The target is an antitoxin VbhA domain-containing protein from Pseudomonadota, or possibly one domain of it. Its binding site is mostly helical, with exposed hydrophobic side chains bordered by polar and positively charged ones.

Target sequence: MIDAATEARRRKNWQFACNSSALSGFETPPEMHAIVERYFKDEISLTETIEALRKFNSQRYLSINAE

The binder is a nanobody, which starts as: QVQLQESGGGLVQPGGSLRLSCAASGFTSGLDFEYWVRQAPEKGLEWVSTIIDAIGMIYYKDSVKGRFTVSRDNAKNTLYLQMNSLKPEDAAQYYCARISLSELDDPPRYYRGQGTQVTVSS

Here is the predicted structure of the unmutated complex.
């Protein structure tokens, strides 16, 4: 059971990790953002979110192991 | 009792190599964002790398791509930064940092180590 306060908290915490100060130059790609939005809204669990992000990243799109 | 402890800094010649370690204890917590950052004298913190091991994602600052490589030893809970072809501009205090996202934590847990010094002598 999810409410607006929990969605806002999940979004804030994700943004903190991505954009917090000058610690990271990482910006969430649009495709990843679509997946995490489903987590924010409790449409998928955190575990399902990690699995979906891992699958997306294993495609060459986000991986940096190819040159 | 979660701690981050950097080690492996030292004095090297230009073109040399160093491997930094970041030992962590109690690091499993859903989705962790791990970072290498550095700070040279009279400069602010500069981002070096972001690692999200749970989803297999690693990003590097452009100026270190091809010279620096991140790896993990999960059995030792240790993150490594292999630095090759070191330049004078790489000299800095190097820190590892971690932001843990967990449904149980609000706000997220933030951790940073004490740092380890890398000096590149000309």
């Amino acid at each position: 059971m999810i409410d607006a306060a929990t969605e806002a908290r999940r979004r804030k915490n994700w943004q903190f990790a991505c954009n917090s100060s000058a610690l990271s130059g990482f910006e969430t790609p649009p495709e990843m953002h679509a997946i995490v939005e489903r987590y924010f809204k409790d449409e998928i669990s955190l575990t399902e979110t990690i699995e979906a992000l891992r699958k997306f990243n294993s495609q060459r799109y986000l991986s940096i192991n190819a040159e | 009792q979660v701690q981050l402890q950097e080690s492996g800094g030292g004095l090297v010649q230009p073109g040399g190599s160093l491997r930094l370690s970041c030992a962590a204890s109690g690091f499993t917590s859903g989705l962790d964002f791990e970072y290498w950052v550095r700070q040279a004298p009279e400069k602010g913190l500069e981002w070096v790398s972001t690692i999200i091991d749970a989803i297999g994602m690693i990003y590097y600052k452009d100026s270190v791509k091809g010279r620096f490589t991140v790896s993990r030893d999960n059995a030792k809970n240790t993150l490594y930064l292999q630095m090759n072809s070191l330049k004078p501009e790489d000299a800095a205090q190097y820190y590892c940092a971690r932001i843990s996202l967990s449904e149980l934590d609000d706000p997220p847990r933030y951790y940073r180590g004490q740092g380890t010094q890398v000096t590149v002598s000309s």

Numbering runs sequentially along each chain, not by an antibody scheme. All structures and outcomes here come from computation, not measurement.

At the start, the binder's CDR1 lies against target W14, A17 and I50, its CDR2 reaches target F26, L53 and N57, and its CDR3 covers target R9, R10, N13 and F16. Each variant mutates the current lead, the best binder so far.

Q: Does E34D+I55V+D105G+P108A strengthen how the binder holds onto the target?

A: Yes, it is predicted to strengthen binding, and this variant becomes the current lead. V55 in CDR2 keeps isoleucine's contacts with target I50, L53 and N57. In CDR3, G105 forms backbone hydrogen bonds with target R9 and N13, where aspartate only grazed N13. A108, which has the amide hydrogen that proline lacks, adds a backbone bond to target N13. Position 34 makes no lasting contact either way. Better backbone bonding may explain the gain, but no mutation is tested alone.

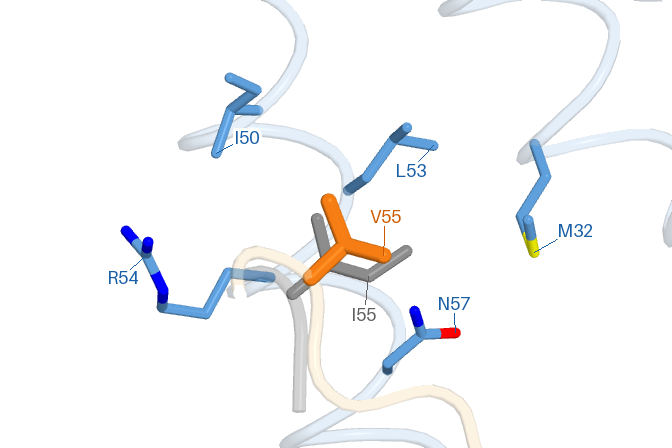
I55V near target I50, L53 and N57, with the old side chain gray, the new one orange and target residues blue. Here and below, any dashes link polar atoms that lie close in one sampled model; the text counts only contacts that most of the models share.

Q: Does L31D+G56Y+L101F+G105N make this a better binder?

A: No, it is predicted to be a far worse one, with no reliable placement on the target. In the current lead, L31 in CDR1 rests on target W14 and I50, and L101 in CDR3 on target N13 and W14. Burying a charge at 31 is plausibly costly, though added bulk at 56, 101 or 105 could contribute.

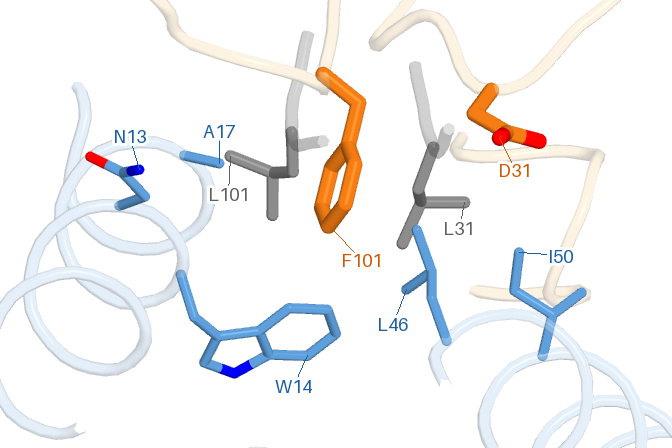
L101F and L31D with target N13, W14, A17, L46 and I50.

Q: Is L101E+Y110F likely to be harmful to binding?

A: Yes, it is predicted to be very harmful. No trustworthy complex emerges, so only the old contacts offer clues. Glutamate puts a charge where L101 covered target W14, which seems more disruptive than removing a hydroxyl from Y110, a CDR3 residue resting on target F16.

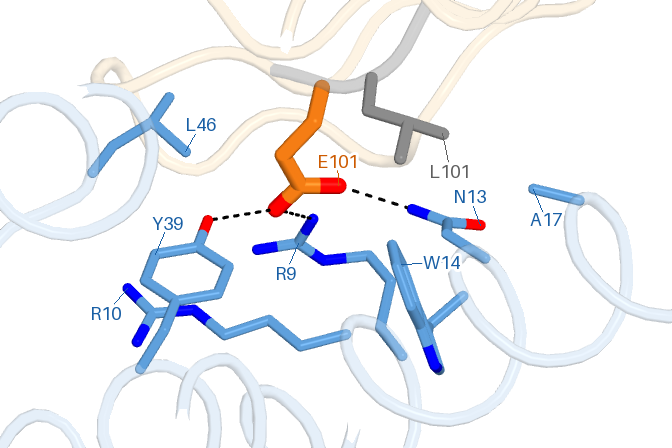
L101E with nearby target residues, including N13, W14 and A17.

Q: Is it true that L101F would leave binding to the target unaffected?

A: No, predicted binding drops. Phenylalanine keeps leucine's contacts with target N13 and W14 and also reaches A17, but binder G105 loses its backbone bond to target N13. The larger ring may nudge the loop out of its preferred fit.

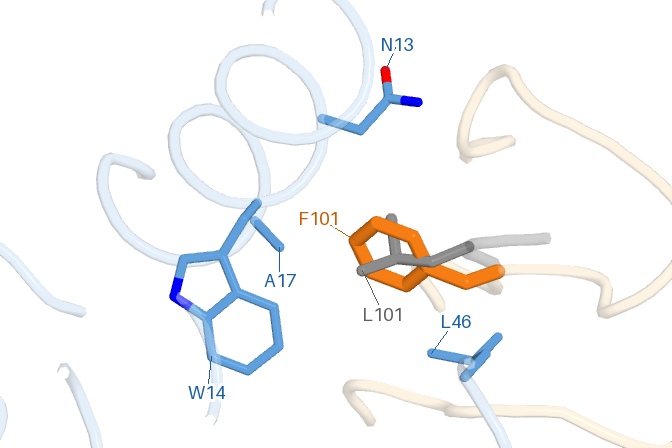
L101F beside target N13, W14, A17 and L46.

Q: Does I99M+G105W strengthen the binder's hold on the target?

A: No, modelled binding gets much weaker, and the binder's position becomes uncertain. In the current lead, I99 in CDR3 sits on target F16 and A17, while G105 bonds through the backbone to target R9 and N13. Tryptophan may be too large for that close approach, although methionine's share is unknown.

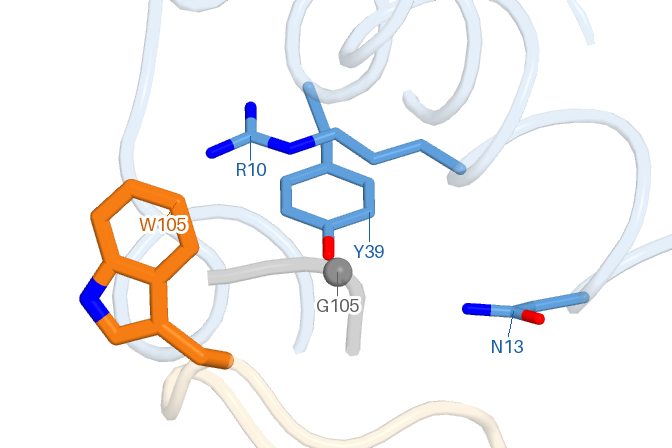
G105W, with the variant laid onto the earlier design's pose, near target R10, N13 and Y39.

Q: Does G30V+V55E make the nanobody a better binder?

A: No, a far worse one by prediction, without a dependable bound structure. V55 had nestled against target I50 and L53, a greasy surface that would poorly compensate glutamate for shedding water. G30 in CDR1 had only skimmed target L46 and I50, and valine might also strain that loop.

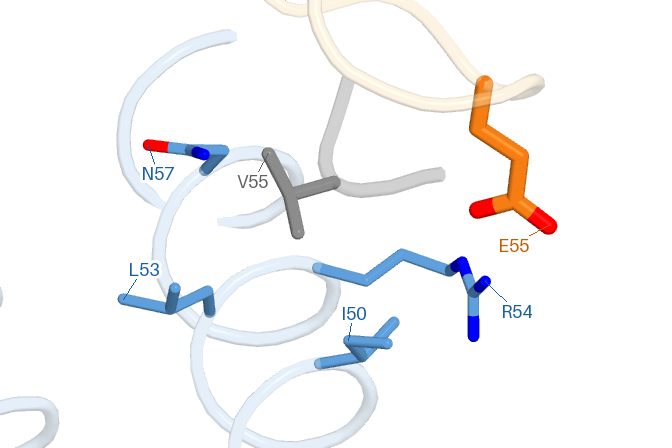
V55E, with the variant laid onto the earlier design's pose, near target I50, L53, R54 and N57.

Q: Is E103P likely to be harmful to binding?

A: No, it is predicted to be beneficial, and it joins the current lead. E103 in CDR3 had hydrogen bonds with target R10, Y39 and L46. Proline gives these up but stays against target L46, which binder L31 now touches too. Its nonpolar ring may suit that leucine and steady the loop enough to outweigh the lost bonds.

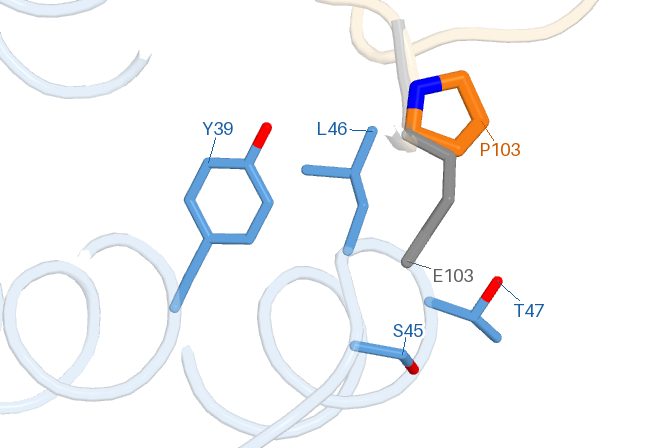
E103P beside target Y39, S45, L46 and T47.

Q: Is it true that G105D+Y110E would leave binding unaffected?

A: No, predicted binding rises, and both mutations enter the current lead. D105 trades glycine's backbone bond to target N13 for a salt bridge with target R10, while E110 largely gives up tyrosine's contact with target F16. The starting design also had D105, but there binder E103 paired with that arginine. Removing E103 may have freed it for aspartate, though the gain cannot be assigned to either new mutation alone.

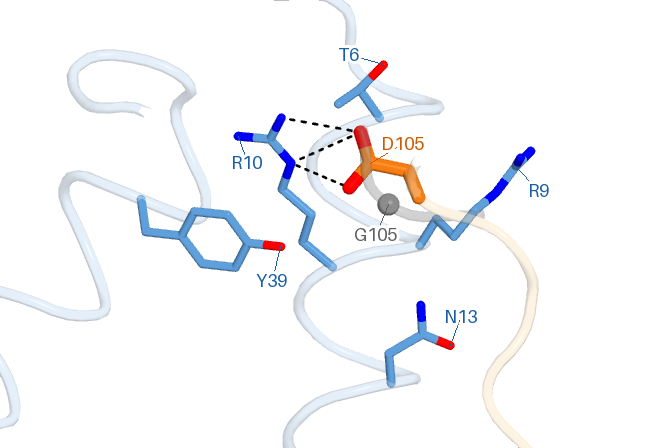
G105D among target T6, R9, R10, N13 and Y39.

Q: Does I58T+I99T+L101I+R109K strengthen how the binder holds on?

A: No, computed binding stays roughly where it was, so the current lead stands. T99 still meets target F16 and A17, and I101 adds target Y39 and L46 to leucine's contacts, while binder L31 loses target L46. Positions 58 and 109 hardly engage the target. Small gains and losses may cancel.

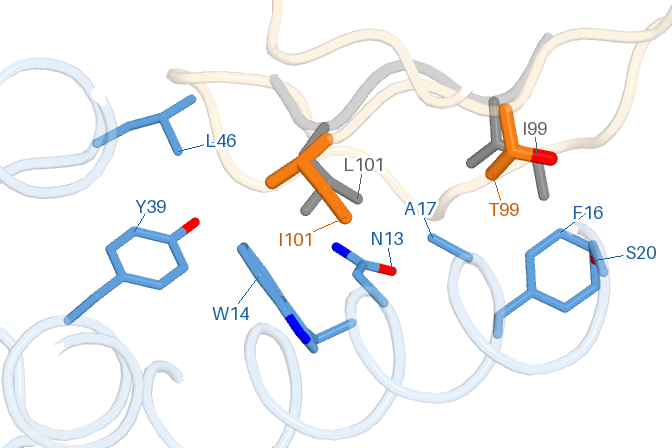
L101I and I99T with target residues including W14, F16, A17, Y39 and L46.

Q: Does I58M+D105Y make this a better binder?

A: No, it is expected to be a worse one. Tyrosine at 105 drops the salt bridge with target R10 and merely brushes N13, and M58 in CDR2 loses a faint contact with target Y61. Binder D106 picks up a salt bridge with target R9, apparently too little to compensate. The lost charge at 105 is the likelier cause.

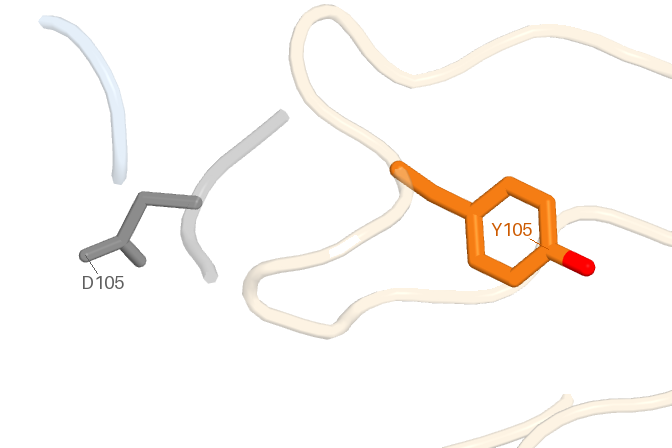
D105Y, with the old binder laid onto the new pose.

Q: Is L101I+R109K likely to be harmful to binding?

A: No, it is predicted to be neutral, and the current lead is kept. I101 holds target N13 and W14 and gains L46, just as binder L31 loses that same partner. K109, like arginine, only grazes target F16. Preserving aliphatic character at 101 and charge at 109 seems to change little.

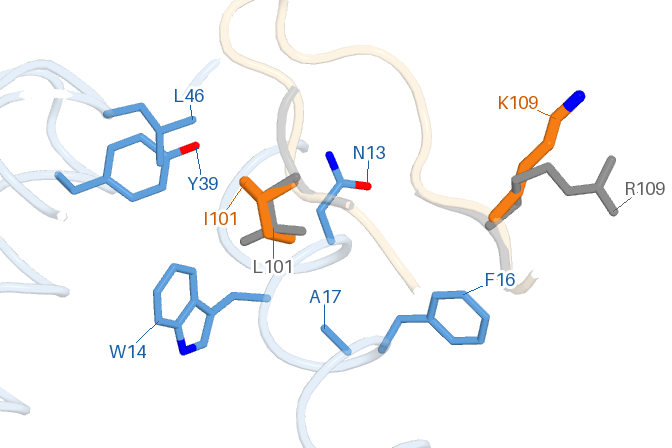
L101I and R109K with target residues including N13, W14, F16 and L46.

Q: Is it true that V55W+D105Y would leave binding unaffected?

A: No, predicted binding falls sharply, and the binder shifts on the target. W55 leaves target I50, keeps L53 and spreads onto P29, E31, M32 and F56. Y105 again forfeits the salt bridge with target R10. Tryptophan may find room only by displacing the binder, so a wider reach need not mean a better fit.

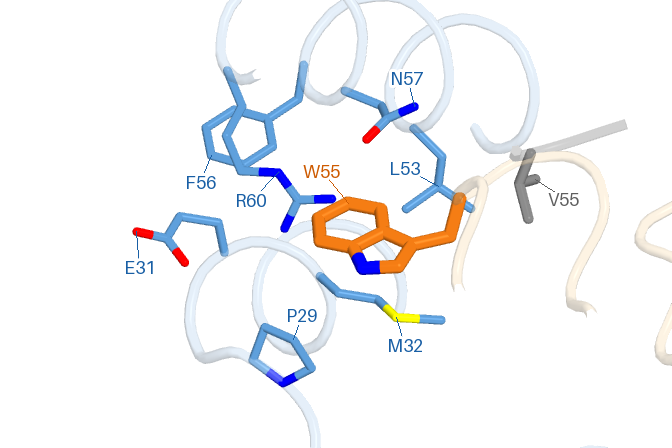
V55W among target residues including P29, E31, M32, L53 and F56.

Q: Does I52N+V55L+I99E+R109M strengthen the binder's hold?

A: No, modelled binding gets far weaker, and no convincing bound arrangement is found. In the current lead, I52 in CDR2 touches target L23, and I99 touches target F16 and A17. Polar and charged replacements probably suit those nonpolar partners badly, though their effects cannot be separated from the changes at 55 and 109.

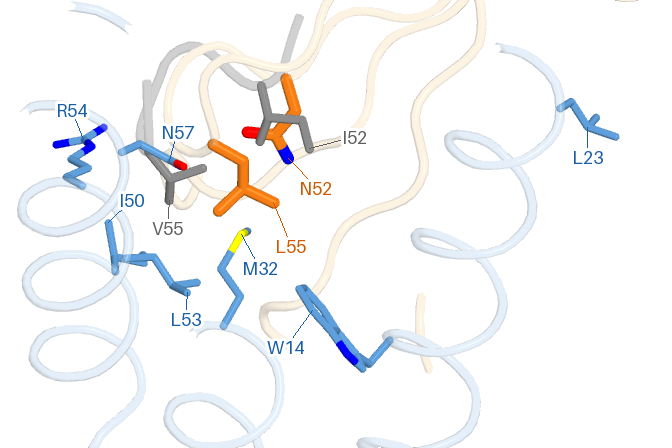
V55L and I52N with target residues including L23, I50, L53 and N57.

Q: Does A54K+I99V+D106E+R109K make the nanobody a better binder?

A: No, it is predicted to be about the same and is not carried forward. V99 retains target F16 and A17, E106 retains the backbone bond to target N13, and K109 stays peripheral. K54 in CDR2 engages target I50 and R54 more than alanine did, but binder D53 loses its backbone bond to R54, perhaps an even trade.

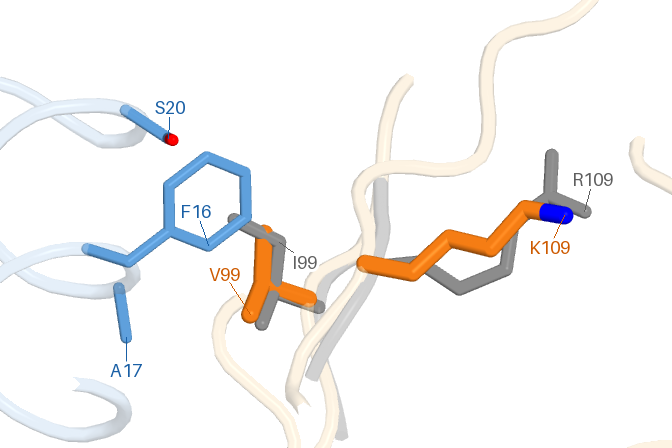
I99V and R109K near target F16, A17 and S20.

Q: Is V55L+I58T+I99V+L104D likely to be harmful to binding?

A: Yes, it is predicted to be harmful. L55 keeps target L53 and N57 but loses I50, suggesting that leucine fits less well than a beta-branched residue. I58T and I99V have each appeared in neutral variants, so suspicion falls on V55L or L104D, even though position 104 in CDR3 has no stable target contact before or after.

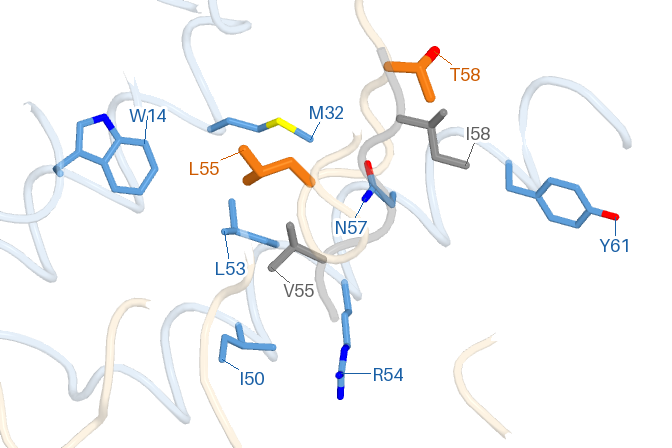
V55L and I58T with target residues including I50, L53, N57 and Y61.

Q: Is it true that Y35T+S102W would leave binding unaffected?

A: No, computed binding drops steeply, and the binder sits differently. Shortening Y35 in CDR1 removes its packing against target S20 and S21. In CDR3, where serine scarcely reached the target, W102 presses into target W14, V36, Y39, L46 and T49. Binder W47 also loses its hydrogen bond to target S21. Lost support, added bulk or both may unseat the binder.

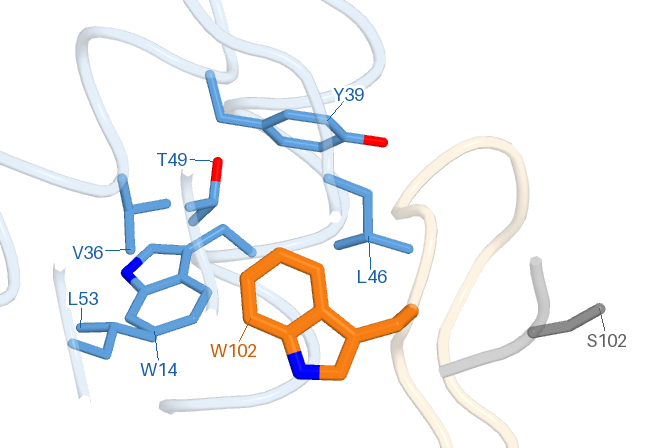
S102W, with the old binder laid onto the new pose, near target W14, V36, Y39, L46 and T49.

Q: Does L104G strengthen how the binder holds onto the target?

A: No, predicted binding gets much weaker. Neither residue at 104 holds a target contact. Elsewhere, binder L31 and D53 lose target L46 and R54 respectively, and D105 gains a hydrogen bond to target Y39. These contacts do not explain so large a drop; glycine may make CDR3 too flexible.

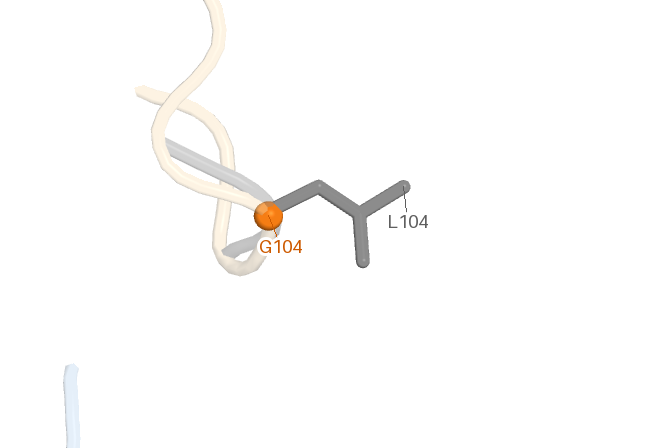
Close-up of L104G in the binder.

The best design overall is predicted to bind far better than the start. It carries E34D+I55V+E103P+P108A+Y110E, with position 105 back at its original aspartate.

Final sequence: QVQLQESGGGLVQPGGSLRLSCAASGFTSGLDFDYWVRQAPEKGLEWVSTIIDAVGMIYYKDSVKGRFTVSRDNAKNTLYLQMNSLKPEDAAQYYCARISLSPLDDPAREYRGQGTQVTVSS

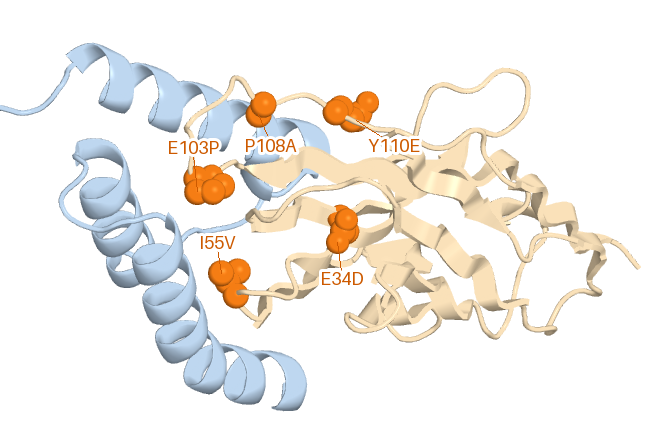
The whole final complex, with the target pale blue, the binder pale orange and side chains that differ from the start as orange spheres.

The predictions favor a binder that covers this target's nonpolar surface with closely fitting side chains. Binder L31, F33 and L101 gather around target W14, with leucine or isoleucine preferred at 101. Position 55 favors valine, or the original isoleucine, against target I50 and L53. Position 99 accepts the beta-branched isoleucine, valine or threonine against target F16 and A17. Binder Y35, W47, T50, I52, M57 and Y59 supply mostly aromatic and aliphatic cover for the target stretch from S20 to F26.

In CDR3, the predictions favor proline at 103 against target L46, aspartate at 105 to pair with target R10 in that setting, and backbone bonds from 106 and 108 to target N13. They disfavor phenylalanine at 101 and glycine at 104. On the less direct evidence of combined mutations, they also argue against acidic residues at 31, 55, 99 or 101, large aromatics at 55, 102 or 105, and shrinking Y35.